# Exploring a minibinder for an algal ClpS domain protein

The target is the adaptor protein ClpS core domain-containing protein from Emiliania huxleyi.

Target sequence: KFKLLLFNDTMNKREYVARILQQSVPGLTAADAYLIMQKAHKSGMAVVGVFELAEAYCDLLKAGGLIASVTEDE

Starting binder: SLSEELKEAQEELALSRLNRKALKLAYAIFKRRAASSGTSPARIAKVKSHYLRDSAFFNLAIQVAKFLVKELKERLREREEEQ

Co-folded model of the target and the binder:
């Protein structure tokens, strides 16, 4: 499995970031998406979760204009 | 209230459909990349297993949400006809 990361984003509104997270990553609640967005804003980076398809979700987040990456969960 | 419950059920249905769509797109992306790279057969099987499990979950969530929306719409119609 891979860890999906979201980074701080000064170009997109916070509501947009949360919406794209929820639309692109299955299983996130609205509260989850909001907290992840807030963590990335406050700390520069947040862990979205650990997924088998994290690389593909990362691609979806990037397609939505967000700054994301993956790392192996080890 | 019934109308608030209906709105919540409709939102859950919409989200479940978006989640299923996102999962299908993610799996398609994975398969395309696996076909053009040296992805191991074990990795391919593991991802397919997770995809099938999550896909079944979202299909069920959609059916449950559709049933709830239908039931709430009917209860609202009955209440309005009792006026």
């Amino acid at each position: 499995k891979f860890k999906l990361l979201l980074f701080n984003d000064t170009m997109n509104k916070r509501e947009y970031v949360a919406r794209i997270l929820q639309q692109s990553v299955p299983g996130l609640t609205a509260a989850d998406a909001y907290l992840i967005m807030q963590k990335a804003h406050k700390s520069g980076m947040a862990v979205v979760g650990v997924f088998e398809l994290a690389e593909a979700y990362c691609d979806l987040l990037k397609a939505g204009g967000l700054i994301a990456s993956v790392t192996e969960d080890e | 209230s019934l109308s608030e419950e209906l709105k919540e059920a409709q939102e859950e249905l919409a989200l479940s459909r978006l989640n299923r769509k996102a999962l299908k797109l993610a799996y398609a992306i994975f398969k395309r990349r696996a076909a053009s790279s040296g992805t191991s057969p074990a990795r391919i099987a593991k991802v397919k297993s997770h995809y099938l499990r999550d896909s079944a979950f979202f299909n069920l969530a959609i059916q449950v949400a559709k049933f709830l929306v239908k039931e709430l719409k009917e209860r609202l119609r009955e209440r309005e006809e009792e006026q």

All structures and binding effects here are computed by a model, not measured.

## Helix 1 and its neighbors

Q: Binder Asn19 rests on target Pro26, and binder Arg33 forms a salt bridge with target Asp59. What do N19S and R33K do together?

A: The modelled interface improves greatly, making this mutant the incumbent, the design to beat. Ser19 keeps Pro26 and hydrogen-bonds to the backbone of target Gly27, while Lys33 pairs with target Glu55 as well as Asp59. Either new polar link could account for the gain.

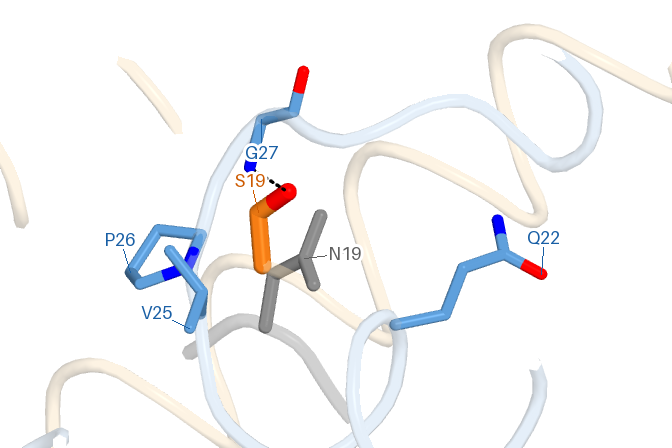
N19S beside target Gln22, Val25, Pro26 and Gly27, with the old side chain gray, the new one orange and target residues blue. Only one of the repeated predictions is pictured each time, with dashes for its possible hydrogen bonds; the text follows the consensus of the predictions, so the two can differ.

Q: Binder Ile29 lies against target Ala56, Asp59 and Leu60, and binder Phe58 against target Pro26. How does I29L with F58T fare?

A: It comes out far behind in the prediction. Leu29 only grazes Ala56 and Asp59, and Thr58 has no lasting target contact. Packing thins at both sites, so either substitution may be responsible.

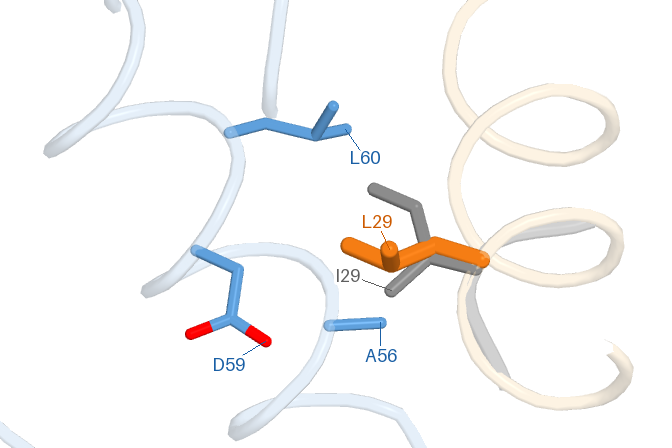
I29L with target Ala56, Asp59 and Leu60.

Q: Binder Leu18 touches target Gln22 and Gln23, while binder Lys46 forms a salt bridge with target Glu52. What about L18K plus K46Y?

A: The calculation strongly disfavors the pair. Lys18 hardly reaches Gln22, and Tyr46 hydrogen-bonds and packs with Glu52 but cannot balance its charge. Lys33 also loses target Glu55. Weaker charge pairing and looser packing are both plausible causes.

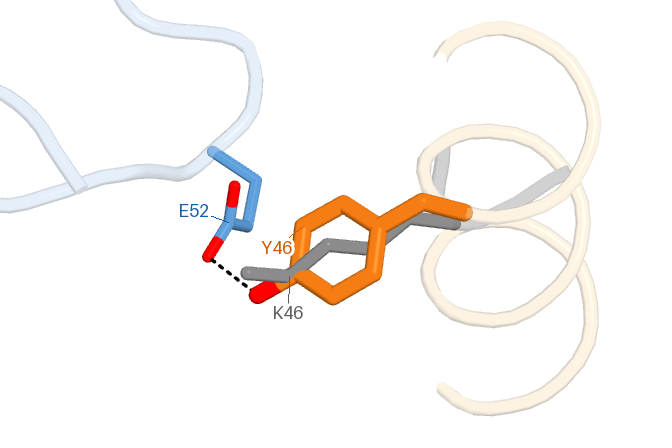
K46Y next to target Glu52.

Q: Binder Ala26 sits on target Tyr57, near where binder Ile29 meets the same target helix. What follows from A26L with I29L?

A: This mutant is expected to be a much weaker binder, and the model cannot place it reliably. Leucine may crowd the space that alanine fits, though I29L could also be responsible.

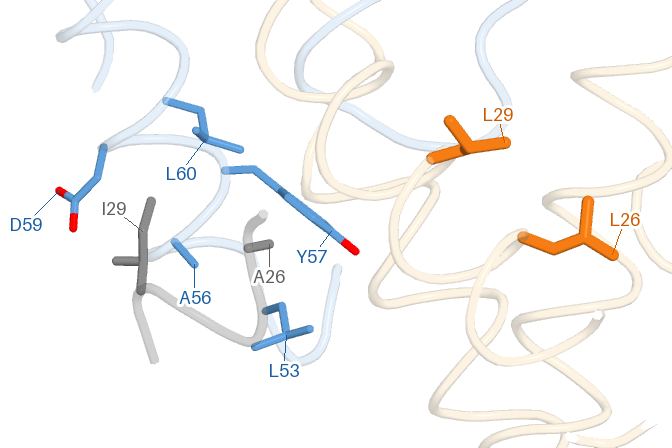
A26L and I29L overlaid on the incumbent's pose, with target Leu53, Ala56, Tyr57, Asp59 and Leu60.

Q: Binder Phe30 leans on target Leu53. What is the effect of F30V?

A: The modelled interface deteriorates sharply. Val30 loses Leu53 and merely brushes target Ala56, which binder Ile29 stops touching. Valine is hydrophobic too, but is probably too short to cover this patch.

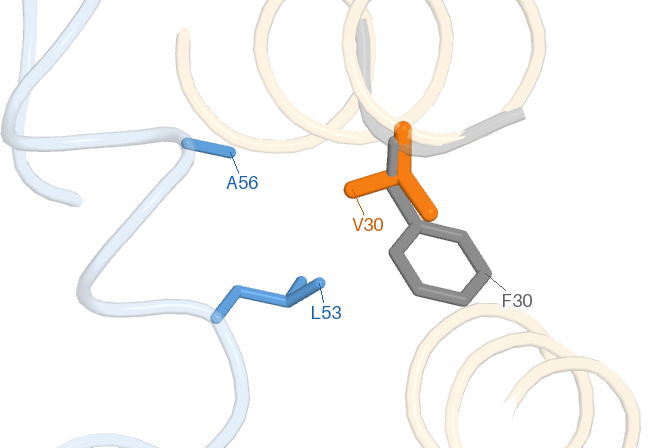
F30V with target Leu53 and Ala56.

Q: Binder Ser19 touches target Pro26 and bonds to the Gly27 backbone. How does S19Y compare?

A: It is predicted to be very harmful, and no dependable binding pose emerges. A bulky ring probably cannot sit as close to the target loop as serine's small hydroxyl does.

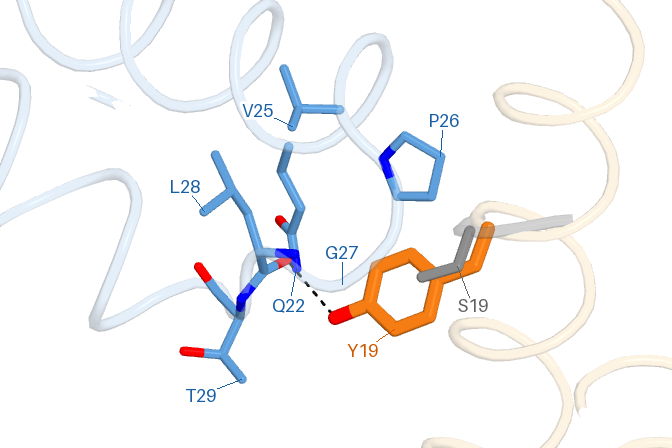
S19Y near target Gln22 and the loop from Val25 to Thr29.

## The two helices, end to end

Q: Binder Arg43, in helix 2, forms a salt bridge with target Glu52 and a hydrogen bond to its backbone. What happens with R43A?

A: The mutant falls far behind in the prediction, and its placement becomes uncertain. Alanine can make neither interaction, which suggests that arginine anchors this side of the interface.

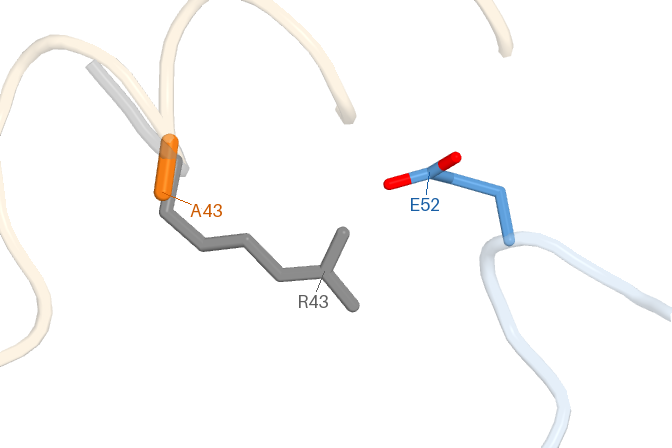
R43A overlaid on the incumbent's pose, with target Glu52.

Q: In helix 1, binder Leu15 rests against target Thr29. What does L15T bring?

A: The calculation favors it, and it becomes the incumbent. Thr15 makes only glancing contact with target Gln22, Leu28 and Thr29, so extra packing does not explain the gain. A smaller, more polar residue may suit this edge of the site.

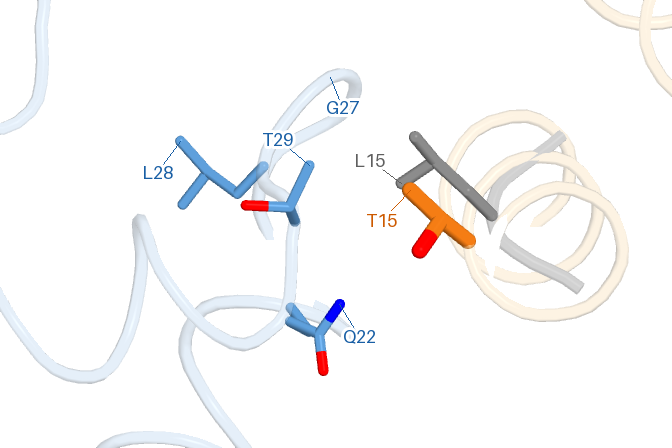
L15T with target Gln22, Gly27, Leu28 and Thr29.

Q: Binder His50 lies on target Glu52 and Leu53, whereas binder Ala56 has no regular target contact. How do H50Y and A56K perform together?

A: Predicted binding is much weaker, with no trustworthy pose. Tyrosine might be too large for histidine's place, or lysine might disturb the binder's own helix packing. This mutant cannot separate the two.

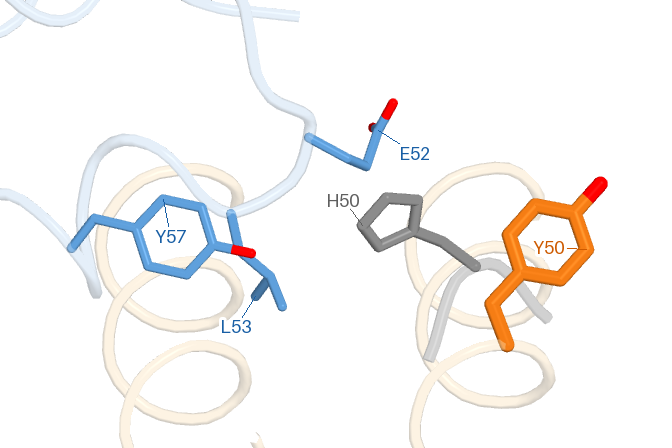
H50Y overlaid on the incumbent's pose, with target Glu52, Leu53 and Tyr57.

Q: Binder Glu78, late in helix 2, has no lasting contact with the target. What does E78I do?

A: It is predicted to be severely harmful, and the model no longer settles on a pose. Contacts offer no explanation, although isoleucine is generally less suited to an exposed helix than glutamate.

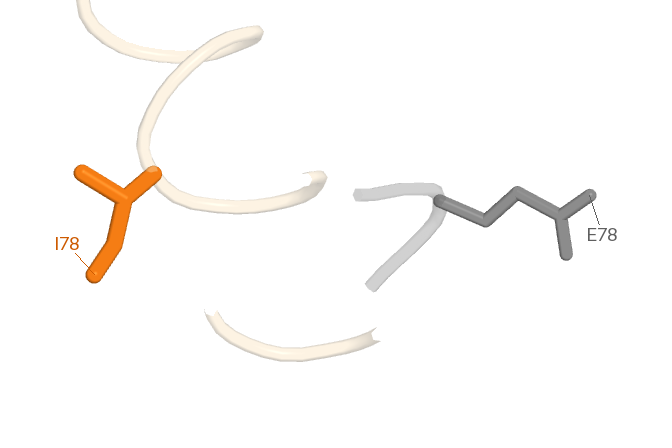
E78I overlaid on the incumbent's pose, with no target residue near enough to draw.

## Around the target's Gln22 and Gln23

Q: Binder Leu18 now packs against target Gln22. How does L18Q fare?

A: It comes out behind in the prediction. Gln18 shifts to target Gln23, touching it and hydrogen-bonding to its backbone. The new bond apparently does not make up for leaving Gln22.

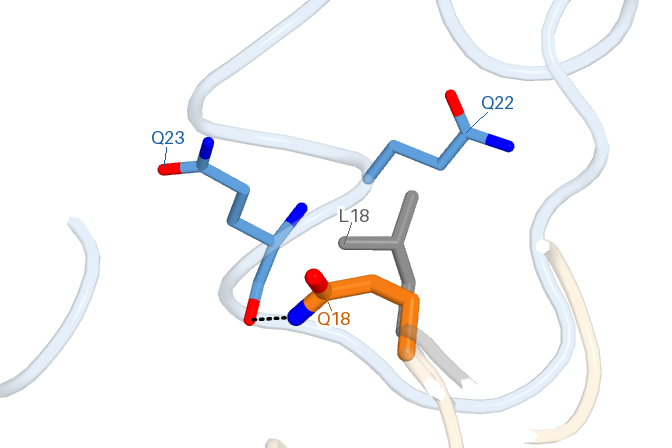
L18Q with target Gln22 and Gln23.

Q: Next door, binder Arg17 makes no sustained target contact. What about R17Q?

A: The substitution is predicted to be harmless but no better, so the incumbent stays. Gln17 also stays clear of the target, although binder Thr15 settles onto target Thr29. The charge here seems dispensable.

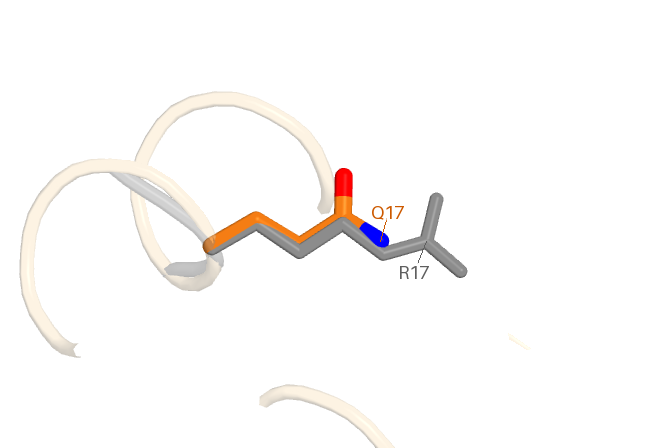
R17Q, with no target residue close enough to show.

Q: Binder Leu18 touches target Gln22, and binder Lys33 pairs with target Asp59. What comes of L18T with K33N?

A: The modelled interface deteriorates. Thr18 packs against both Gln22 and Gln23, but neutral Asn33 scarcely reaches Asp59. The lost salt bridge is a likely cause, though threonine may contribute.

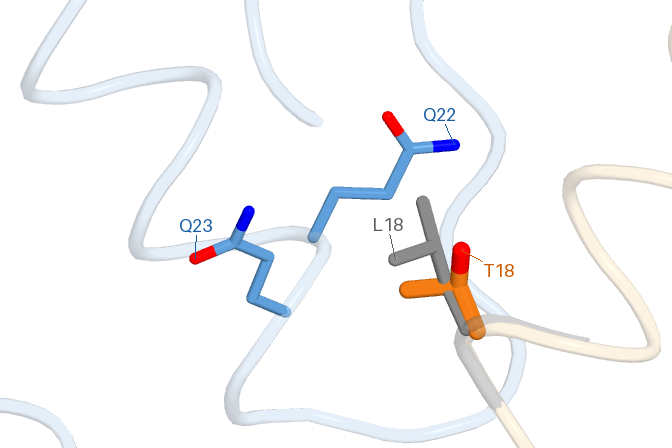
L18T with target Gln22 and Gln23.

## The target's Pro26 loop and flanking helices

Q: Binder Asp54 has no consistent target contact, and binder Phe58 rests on target Pro26. What is the result of D54E with F58W?

A: This mutant is expected to be a stronger binder and takes over as incumbent. Glu54 remains off the target, while Trp58 covers Gly27 as well as Pro26. Aromatic rings stack well on proline, so the broader ring may help, but so may glutamate's greater preference for helices.

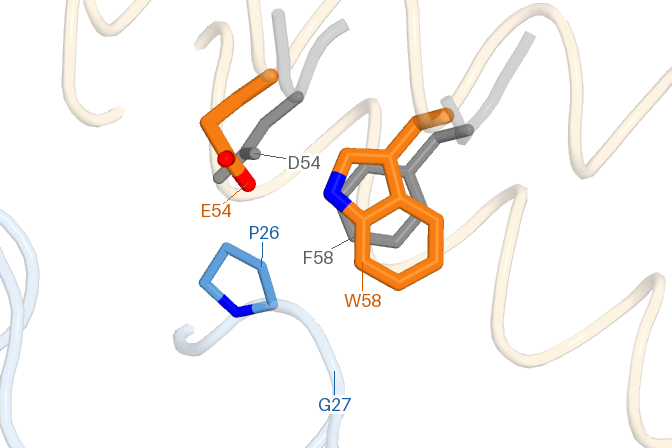
F58W and D54E, with target Pro26 and Gly27.

Q: Binder Ser19 still touches target Pro26 and bonds to the Gly27 backbone. How does S19T compare?

A: The calculation disfavors it heavily and finds no reliable pose. Threonine keeps the hydroxyl but adds a methyl branch. Together with the tyrosine result, this suggests there is very little spare room against the loop.

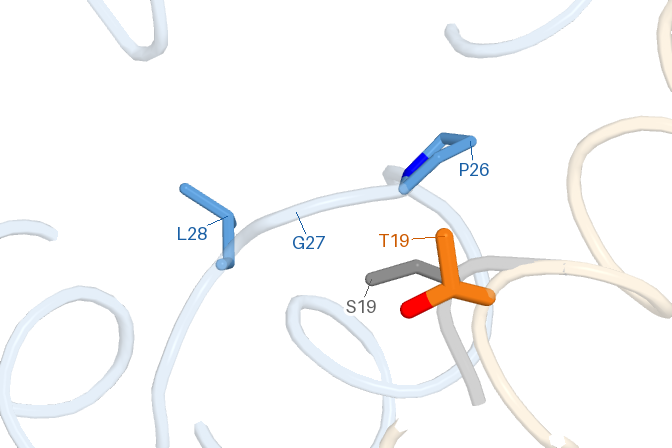
S19T with target Pro26, Gly27 and Leu28.

Q: Binder Ile29 contacts target Ala56 and Leu60, and binder Arg43 holds both the side chain and backbone of target Glu52. What do I29R and R43K do?

A: The pair is predicted to be harmful. Arg29 lies along target Asp59 and Leu60 without forming a salt bridge, and leaves Ala56. Lys43 keeps the Glu52 salt bridge but loses the backbone bond. Either loss could matter.

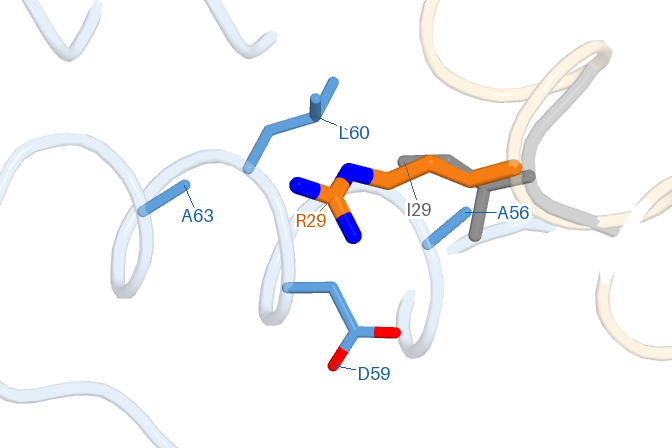
I29R with target Ala56, Asp59, Leu60 and Ala63.

Q: In the incumbent, binder Leu18 lies against target Gln22 and Gln23. What is the effect of L18R?

A: The prediction is essentially unchanged, and the incumbent is kept. Arg18 leaves Gln23 but packs on Gln22 and hydrogen-bonds to it. Its long chain may stand in for leucine, with the polar tip offsetting the lost contact.

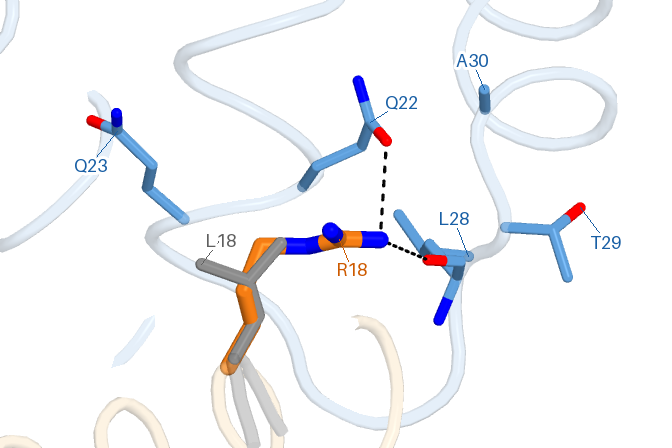
L18R with target Gln22, Gln23, Leu28, Thr29 and Ala30.

## What this target wants

The best design carries L15T, N19S, R33K, D54E and F58W. It ranks far above the start in the prediction, and its interface is modelled with confidence.

Final binder: SLSEELKEAQEELATSRLSRKALKLAYAIFKRKAASSGTSPARIAKVKSHYLRESAFWNLAIQVAKFLVKELKERLREREEEQ

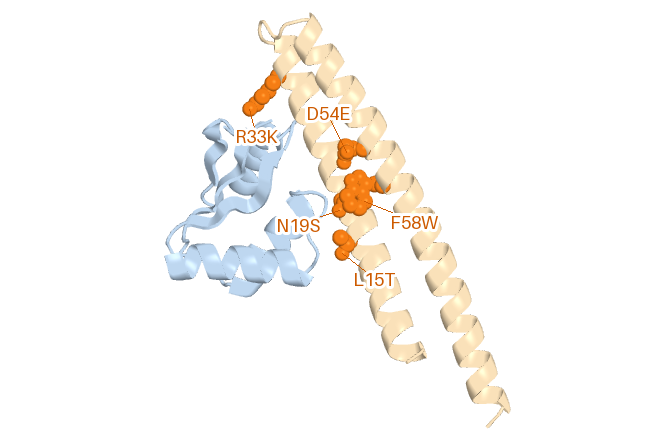
The final complex, with the target pale blue, the binder pale orange and the side chains that differ from the start as orange spheres.

At the target's Pro26 and Gly27 loop, the predictions favor a small hydrogen-bonding serine at binder position 19, with Ala22 alongside. The best design also lays Trp58 over the loop, though tryptophan is tested only together with D54E. At the nearby edge, threonine is preferred to leucine at binder position 15, and leucine or arginine at 18 suits target Gln22.

Target Leu53, Ala56, Tyr57 and Leu60 form a largely hydrophobic patch, covered by binder Leu25, Ala26, Ile29, Phe30, Val47 and His50. The calculation favors a large ring at 30. Keeping Ala26, Ile29 and His50 is prudent, although they change only in paired substitutions.

Around that patch, the predictions favor positive charge: binder Lys33 for target Glu55 and Asp59, and binder Arg43 and Lys46 for target Glu52. The evidence is most direct for Arg43.

The predictions argue against enlarging binder Ser19, shrinking Phe30, removing those positive charges or putting glutamine at 18. They also disfavor isoleucine at 78, so a position away from the target is not automatically free to change.